# Editing a nanobody against a Terrabacter ANTAR protein

A tyrosine, able both to pack with its ring and to hydrogen-bond with its hydroxyl, sits on a helix of an ANTAR domain-containing protein from unclassified Terrabacter. The site around it includes an arginine, a histidine and an aspartate-rich loop. Our binder is a nanobody, and all structures and binding effects here come from computation rather than measurement.

The target, possibly one domain of the full protein: MPERAVELATAFAAHAAATIATARKVEQLELAMVTRQEIGQAVGILMERHGLTAESAFTYLRRLSQNGNVKLRDLAEELRLTGRLPDDDRGPECPTASDRAEPGRE

The starting nanobody: QVQLVESGGGLVQAGGSLRLSCAASESISSFKNVGWFRQAPGPEREFVATIIIEDGETYYRNSVKGRFTISRDNAKNTVYLQMNNMKPEDTAVYYCAAGNKNYPFSADSMDYWGQGTQVTVSS

Modelled complex:
């Protein structure tokens, strides 16, 4: 009887773990679908802005994500909302929006 | 101080090939990226290709992908642009550029420029 109780408890634990893993996978797939669309929009912005291939634009976003330890989705969203990436060092284009480095800064 | 010297430009017939070289006066490992821009008659230097020096990753303008190849030789402090199947619209002054900023696709992000080499593709 104790061995049967252990077998039942083990089977219940395995079922619970599989259920939790499945729920997490479904959530991840749903987020991936939205993320794919957002990344595609960001790729399109880079292609239009600089004439890049889709491959080059995507590879560059991935590089920033990996090097900066930032989710690719977050980089894509930032580009869509602000027009800039964290590595985008645009010169004297928009001095009024932020404290851009002035001539005396170095 | 930093000097970039382009060479290899000239006249080529459509469908032909040229190889541009960009020799740096110091180790190219001191830059984050080295690339090529070009300027046709008109106002803007447009991005052509770049290589990230750290890991050799390359990026291309869509109109040159598959025809142009950027490469480097760290021992010679030189970056190359192999241009194959050239077309009249490739006619431009080609500039080598190097940057210590991370964004390699805009002329505004480049810190050092060569003097340029003329490439002319006859039809």
């Amino acid at each position: 009887m104790p061995e049967r109780a252990v077998e039942l408890a083990t089977a219940f634990a395995a079922h619970a773990a599989a259920t939790i893993a499945t729920a997490r996978k479904v959530e991840q797939l749903e987020l991936a679908m939205v993320t794919r669309q957002e990344i595609g929009q960001a790729v399109g912005i880079l292609m239009e802005r600089h004439g890049l291939t889709a491959e080059s634009a995507f590879t560059y976003l991935r590089r920033l994500s990996q090097n900066g330890n930032v989710k690719l989705r977050d980089l894509a969203e930032e580009l869509r909302l602000t027009g800039r990436l964290p590595d985008d060092d645009r010169g004297p284009e928009c001095p009024t929006a932020s404290d851009r480095a002035e001539p005396g800064r170095e | 101080q930093v000097q970039l010297v382009e060479s290899g430009g000239g006249l080529v017939q459509a469908g032909g090939s040229l190889r541009l070289s960009c020799a740096a006066s110091e180790s190219i490992s001191s830059f984050k990226n080295v690339g090529w821009f070009r300027q046709a008659p008109g106002p803007e230097r447009e991005f052509v290709a770049t290589i990230i020096i750290e890991d050799g990753e390359t990026y291309y303008r869509n109109s040159v992908k598959g025809r142009f190849t950027i490469s480097r030789d760290n021992a010679k402090n030189t970056v190359y642009l192999q241009m194959n199947n050239m077309k009249p619209e490739d006619t431009a002054v080609y500039y080598c550029a190097a940057g210590n900023k991370n964004y390699p696709f805009s002329a505004d992000s480049m810190d050092y420029w060569g003097q340029g080499t003329q490439v002319t593709v006859s039809s």

Numbering runs sequentially along each chain, without an antibody scheme. Each step edits the best nanobody so far, called the template, and is compared with it.

At the start, the nanobody's CDR2 loop meets the target helix carrying Y60 and R63. CDR3 reaches target H50, L52, Y60 and the acidic loop, while framework residues lie along target residues 50–56.

## Step 1: D55→I

The predicted binding call for D55→I is a loss. In the template, this CDR2 aspartate forms a salt bridge with target R63. The variant has no reliable pose, but isoleucine cannot pair with a positive charge, which is a likely cause.

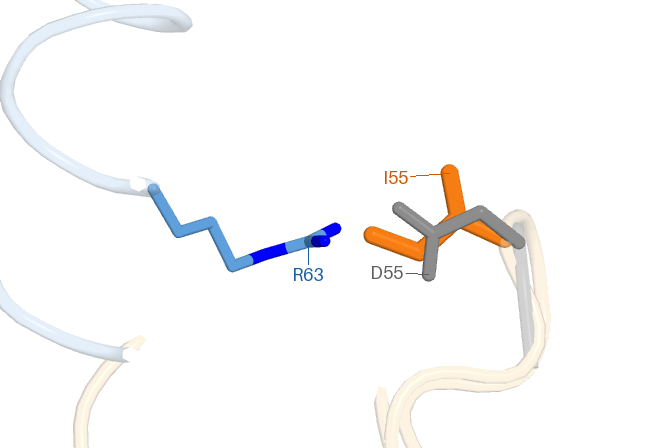
D55→I overlaid on the template's pose near target R63, with the old side chain gray, the new one orange and target residues blue. Throughout, dashed lines are the polar contacts of just the one model drawn; a bond that most other predictions lack is treated as absent in the text.

## Step 2: N102→F, Y103→F and F105→R

In this CDR3 variant, the modelled interaction is greatly weakened. The template's N102 packs on target D87, Y103 hydrogen-bonds to target H50, and F105 lies against target H50, L52 and Y60. Removing the hydroxyl or putting charge on that largely nonpolar patch could hurt, but no convincing pose emerges and no edit is isolated.

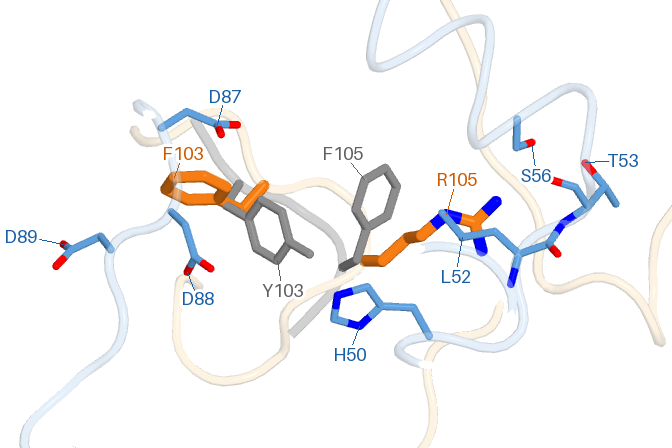
Y103→F and F105→R overlaid on the template's pose, with target H50, L52, T53, S56 and D87–D89.

## Step 3: S106→Y

With S106→Y, predicted recognition of the target is poorer. The small CDR3 serine only grazes target H50. Tyrosine may be too bulky here, though the variant's placement is too uncertain to show a clash.

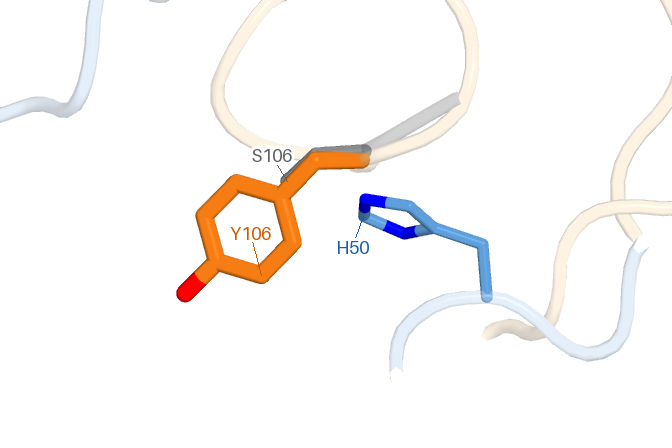
S106→Y overlaid on the template's pose beside target H50.

## Step 4: I52→F and I53→M

For this CDR2 pair, computed binding increases. Nanobody residue 52 packs on target R63 before and after, while residue 53 makes no lasting contact in either form. Elsewhere, nanobody N62 gains packing on target G51, K101 packs on target D87, and the N102 backbone hydrogen-bonds to that aspartate.

An aromatic face suits arginine's flat, charged tip, so phenylalanine may help, though methionine's share is unknown. Both edits enter the template.

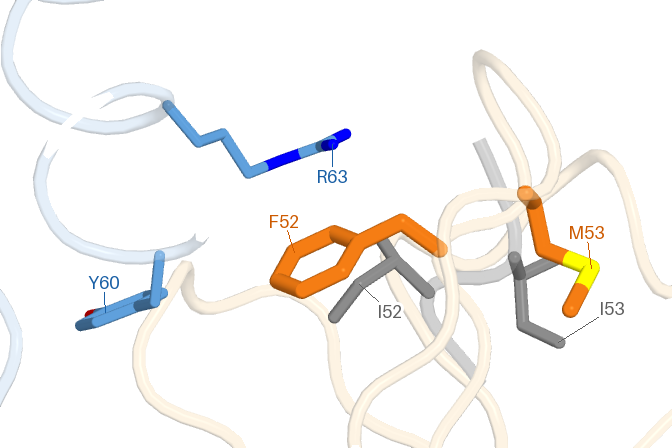
I52→F and I53→M, with target Y60 and R63.

## Step 5: Y59→D

The predicted call for Y59→D is a large loss. This CDR2 tyrosine spans S56, T59 and Y60 on the target helix. The variant cannot be placed with confidence; a short, charged aspartate probably cannot replace the ring's broad packing surface.

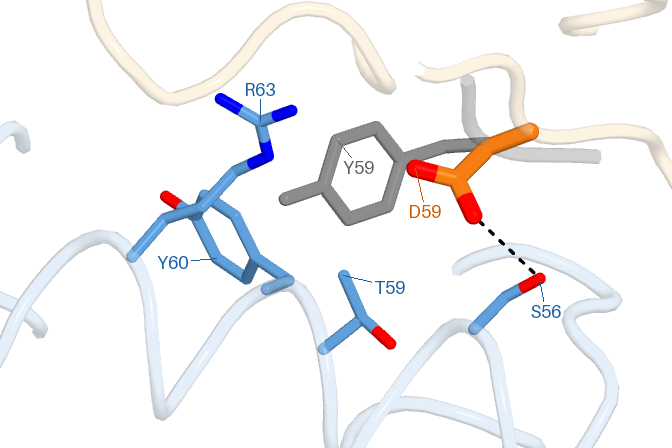
Y59→D, with target S56, T59, Y60 and R63.

## Step 6: P104→T

In the P104→T variant, the modelled interaction is much weaker, with no dependable pose. The proline only brushes target Y60 in this template, so its contact hardly explains the drop. Proline restricts the backbone, and may hold CDR3 in a shape that presents its aromatic neighbours.

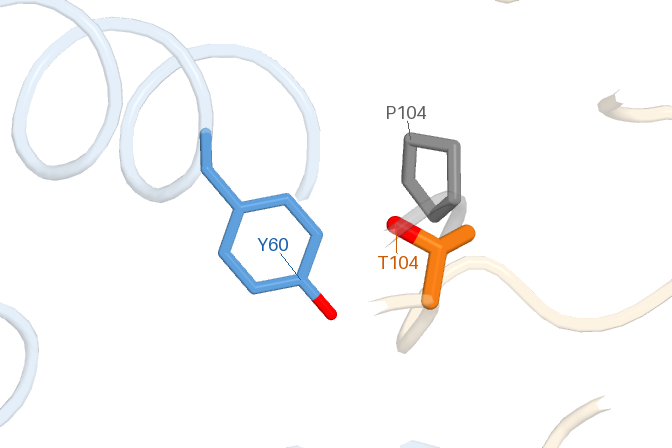
P104→T beside target Y60.

## Step 7: D55→V

With D55→V, predicted recognition is poorer. The salt bridge to target R63 dwindles to a faint touch. Nanobody N102 and Y103 gain packing on target L64 and L46, respectively, but Y103 and S109 lose contacts with target D87. Both nonpolar replacements at position 55 fare worse, suggesting that the charge matters.

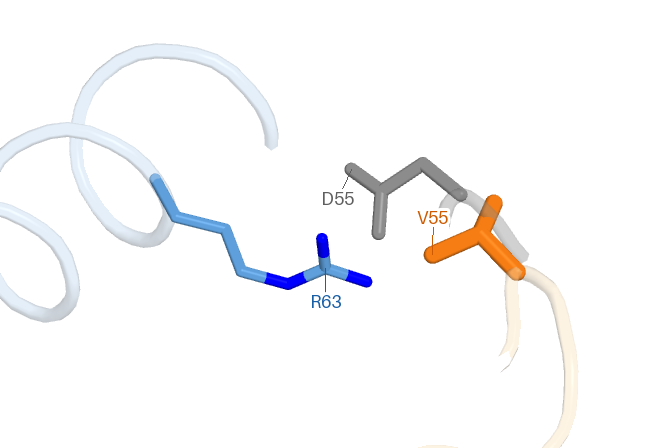
D55→V beside target R63.

## Step 8: F52→Y and S109→A

For this pair, computed binding decreases. Tyrosine packs on target R63 much as phenylalanine does. In CDR3, alanine lacks the hydroxyl that S109 uses to bond with the backbone of target D87 and D89, and nanobody K101 loses its contacts with both, including a salt bridge to D89. A looser hold on the acidic loop is plausible, but the tyrosine may also contribute.

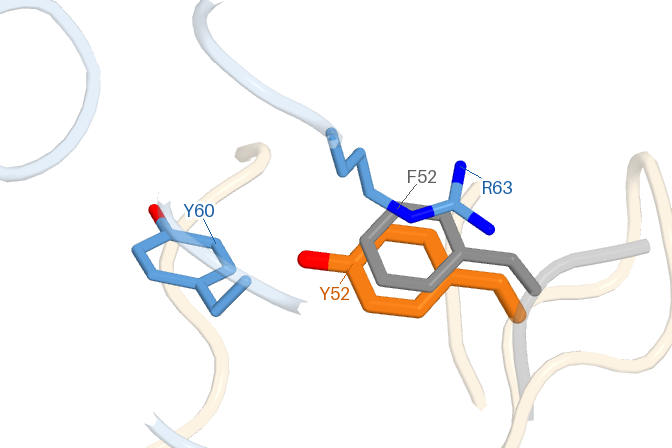
F52→Y, with target Y60 and R63.

## Step 9: T58→Y, Y59→G and S109→N

The predicted call for these edits is a large loss, and the pose is unresolved. Nanobody T58 has no stable target contact to give up, whereas S109 bonds to the acidic loop. Glycine strips away the ring covering target S56, T59 and Y60. Given step 5, that is the leading suspect, though not an isolated one.

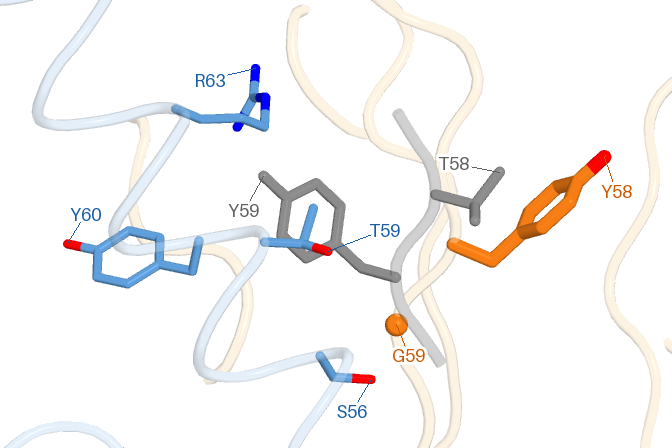
Y59→G and T58→Y, with target S56, T59, Y60 and R63.

## Step 10: F52→L, T58→I and F105→H

In this variant, the modelled interaction is severely weakened. Leucine removes the aromatic face on target R63, isoleucine alters a position without regular contact, and histidine puts a more polar ring where F105 meets target H50, L52 and Y60. Without a trustworthy pose, these effects cannot be separated.

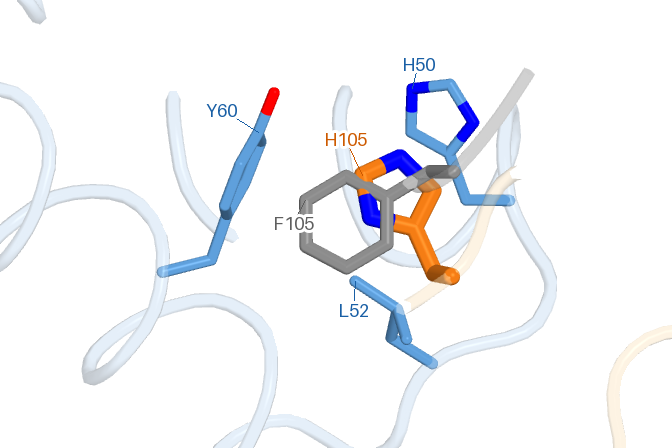
F105→H, with target H50, L52 and Y60.

## Step 11: E57→Y and F105→I

With this pair, predicted recognition is essentially intact. Tyrosine trades the CDR2 glutamate's salt bridge with target R63 for packing. The pose shifts: nanobody F52 moves from target R63 to N67, and Y59 gains a hydrogen bond to the arginine.

Isoleucine keeps F105's contacts with target H50, L52 and Y60, suggesting that nonpolar bulk can serve without a ring. With no net gain, the template stays.

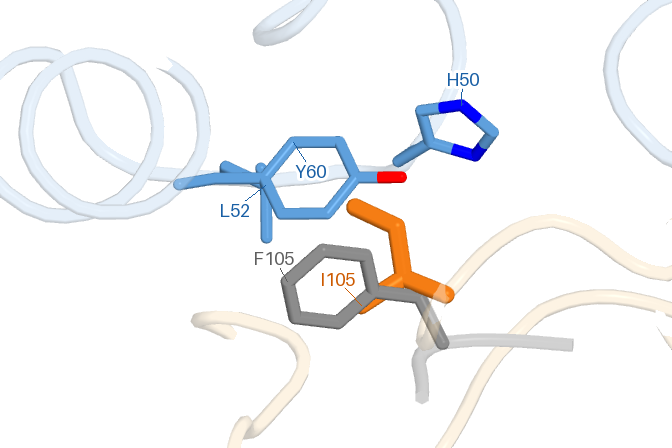
F105→I, with target H50, L52 and Y60.

## Step 12: E54→Q and S109→N

For these edits, computed binding hardly changes. In this template, CDR2's E54 also forms a salt bridge with target R63, which neutral glutamine scarcely reaches. Asparagine keeps a hydrogen bond to the backbone of target D89 and packs on D88 and D89. Either both edits are tolerated or their effects cancel; neither is retained.

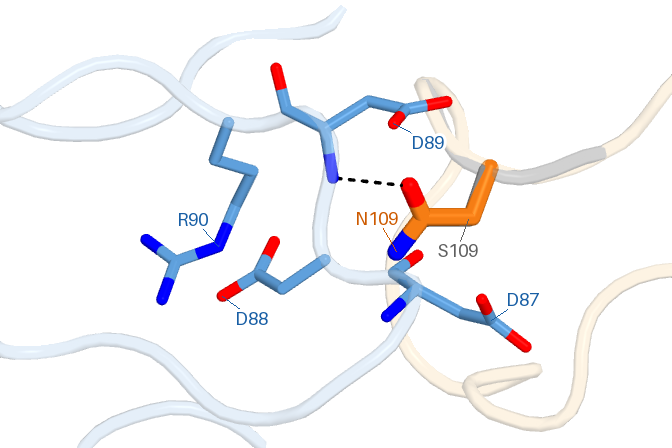
S109→N, with the template overlaid on the new pose and target D87–R90 drawn.

## Step 13: Y59→N

The predicted call for Y59→N is a large loss, with no credible pose. Asparagine resembles the aspartate of step 5 but is uncharged. Their shared outcome points to the missing tyrosine against target S56, T59 and Y60, rather than to an unwelcome charge alone.

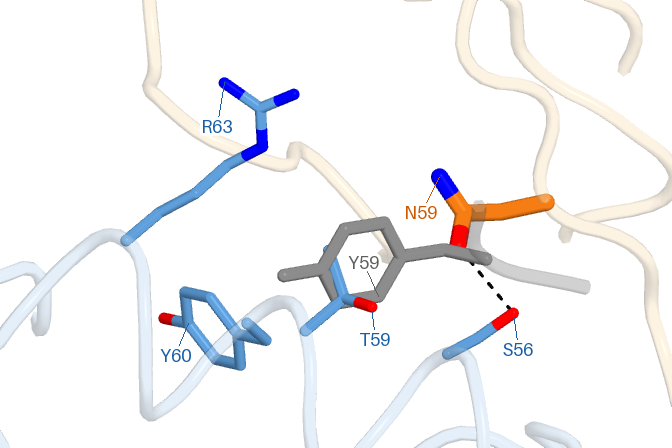
Y59→N, with target S56, T59, Y60 and R63.

## Step 14: N102→T

In the N102→T variant, the modelled interaction is strengthened. This CDR3 position keeps its backbone hydrogen bonds to target Y60 and D87, and threonine adds bonds to the target's P86 backbone and D87 side chain. Its short reach apparently puts a hydroxyl just where the loop can accept it. Although nanobody N62 loses packing on target G51, T102 joins the template.

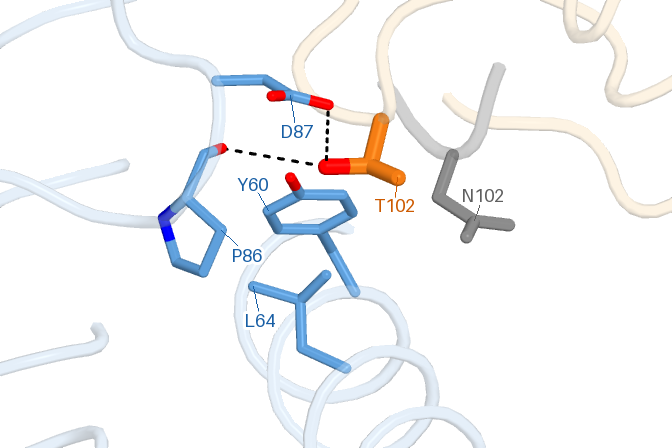
N102→T, with target Y60, L64, P86 and D87.

## Step 15: T102→L, P104→A and S109→D

With these CDR3 edits, predicted recognition is far poorer. Leucine packs on target L64 and keeps the backbone bond to target Y60, but gives up the bonds to P86 and D87. Alanine loses proline's packing on target Y60, and aspartate loses serine's bonds to the acidic loop, which may repel it.

The pose shifts, also breaking the salt bridge between nanobody E54 and target R63. Any of the edits could contribute.

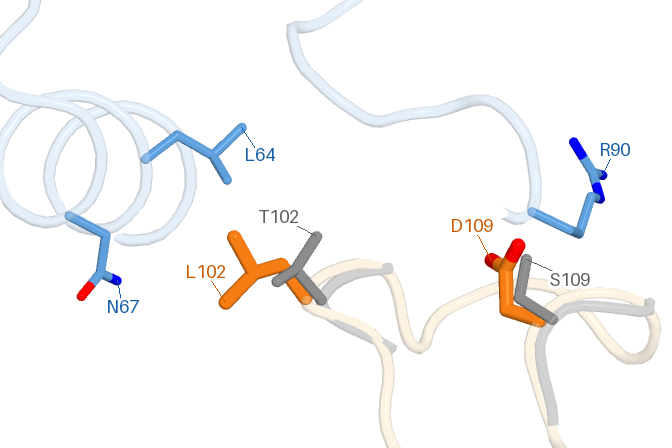
T102→L and S109→D, with the template overlaid on the new pose and target L64, N67 and R90 drawn.

## Step 16: F52→Y and Y103→S

For this pair, computed binding falls. Tyrosine at 52 again preserves packing on target R63. The template's Y103 hydrogen-bonds to target H50 and packs on H50, Y60, L85, D87 and D88, whereas serine only skims target Y60.

The pose shifts, and nanobody E54 and E57 lose their salt bridges. The missing ring seems the likelier cause, but F52→Y is never tested alone.

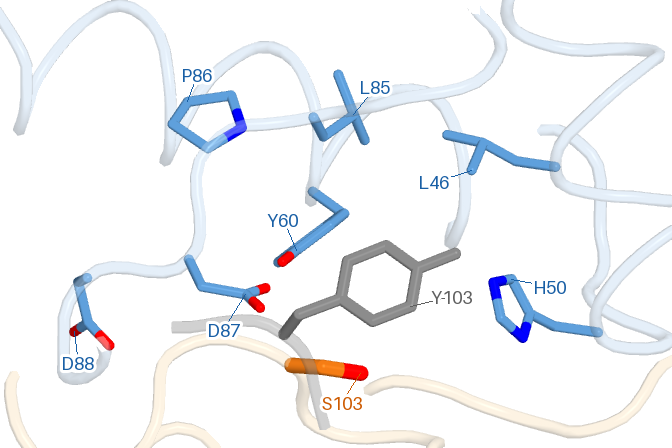
Y103→S, with target L46, H50, Y60 and L85–D88.

## Step 17: E57→Q and K101→Y

The predicted call for these edits is a loss. Glutamine keeps packing on target T59 but drops the salt bridge to R63. Tyrosine packs on target R90, abandoning lysine's contacts with D87 and D89. As the pose shifts, nanobody T102 loses some bonds to target P86 and D87. Lost charge pairing and added bulk are both possible causes.

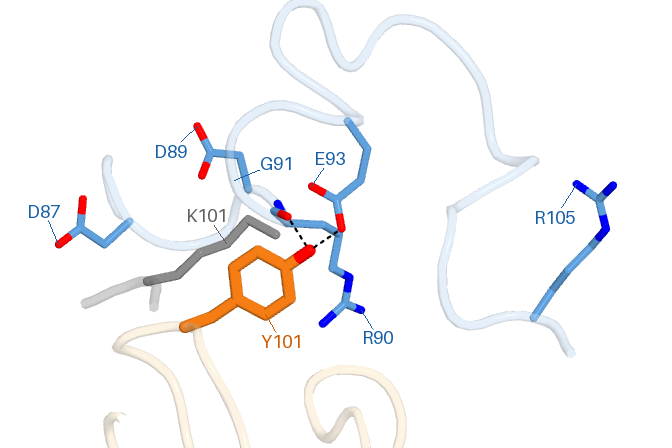
K101→Y, with target D87, D89, R90, G91, E93 and R105.

## Step 18: K101→G, A107→V and D108→S

In this CDR3 variant, the modelled interaction is stronger. Glycine gives up lysine's salt bridge to target D89, but also removes a positive charge close to target R105. Position 107 stays without a consistent contact.

Where D108 only grazes the target, serine hydrogen-bonds to the target's D88 backbone, packs on D89 and pairs backbone to backbone with R90. Nanobody S106 also bonds to target D88's backbone, while S109 trades its hydrogen bonds for packing on that residue. Less charge repulsion may let the loops settle together, though the credit cannot be divided. All three edits are kept.

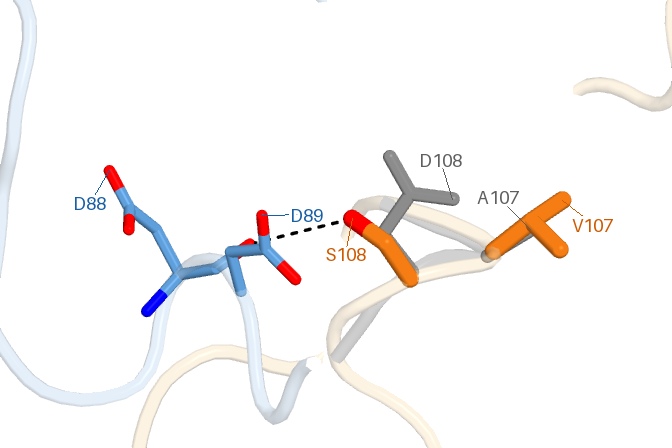
D108→S and A107→V, with the template overlaid on the new pose and target D88 and D89 drawn.

## What the target wants

The best design carries I52→F, I53→M, K101→G, N102→T, A107→V and D108→S. It is predicted to bind far better than the start, with moderate confidence in the modelled interface.

Its sequence: QVQLVESGGGLVQAGGSLRLSCAASESISSFKNVGWFRQAPGPEREFVATIFMEDGETYYRNSVKGRFTISRDNAKNTVYLQMNNMKPEDTAVYYCAAGNGTYPFSVSSMDYWGQGTQVTVSS

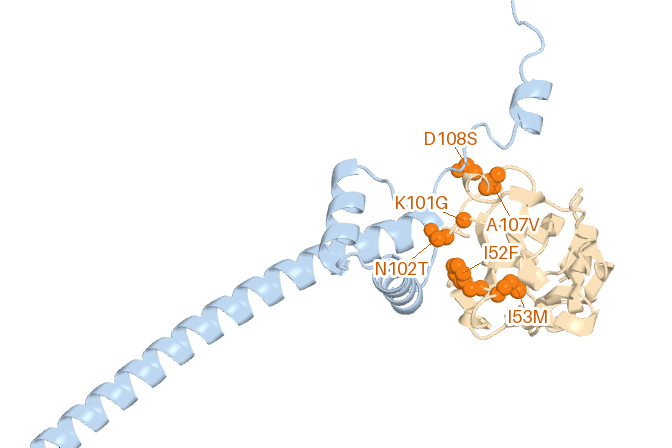
The final complex, with the target pale blue, the nanobody pale orange and side chains that differ from the start as orange spheres.

Around target Y60 and H50, the predictions favor broad packing: tyrosine at nanobody position 59, probably tyrosine at 103, and a large nonpolar residue at 105. Keep P104, likely for loop shape. Avoid short side chains at 59 and tyrosine at 106, and be wary of polar replacements at 105.

At target R63, they favor phenylalanine at nanobody position 52, seen together with M53, and aspartate rather than a nonpolar residue at 55. The nanobody's E54 and E57 also form salt bridges there, but each can be replaced in one tested combination without a predicted cost. Its unedited framework residues F47, R61 and N62 hold the target's H50–T53 stretch.

Along target P86–R90, the predictions favor small, neutral hydrogen-bonding side chains that reach the backbone: threonine at nanobody position 102, and serines at 106, 108 and 109, alongside glycine at 101. Nanobody D111 adds a salt bridge to target R90. Be wary of bulk at 101 and 102, and of acidic residues at 108 and 109, although that evidence comes only from combined edits.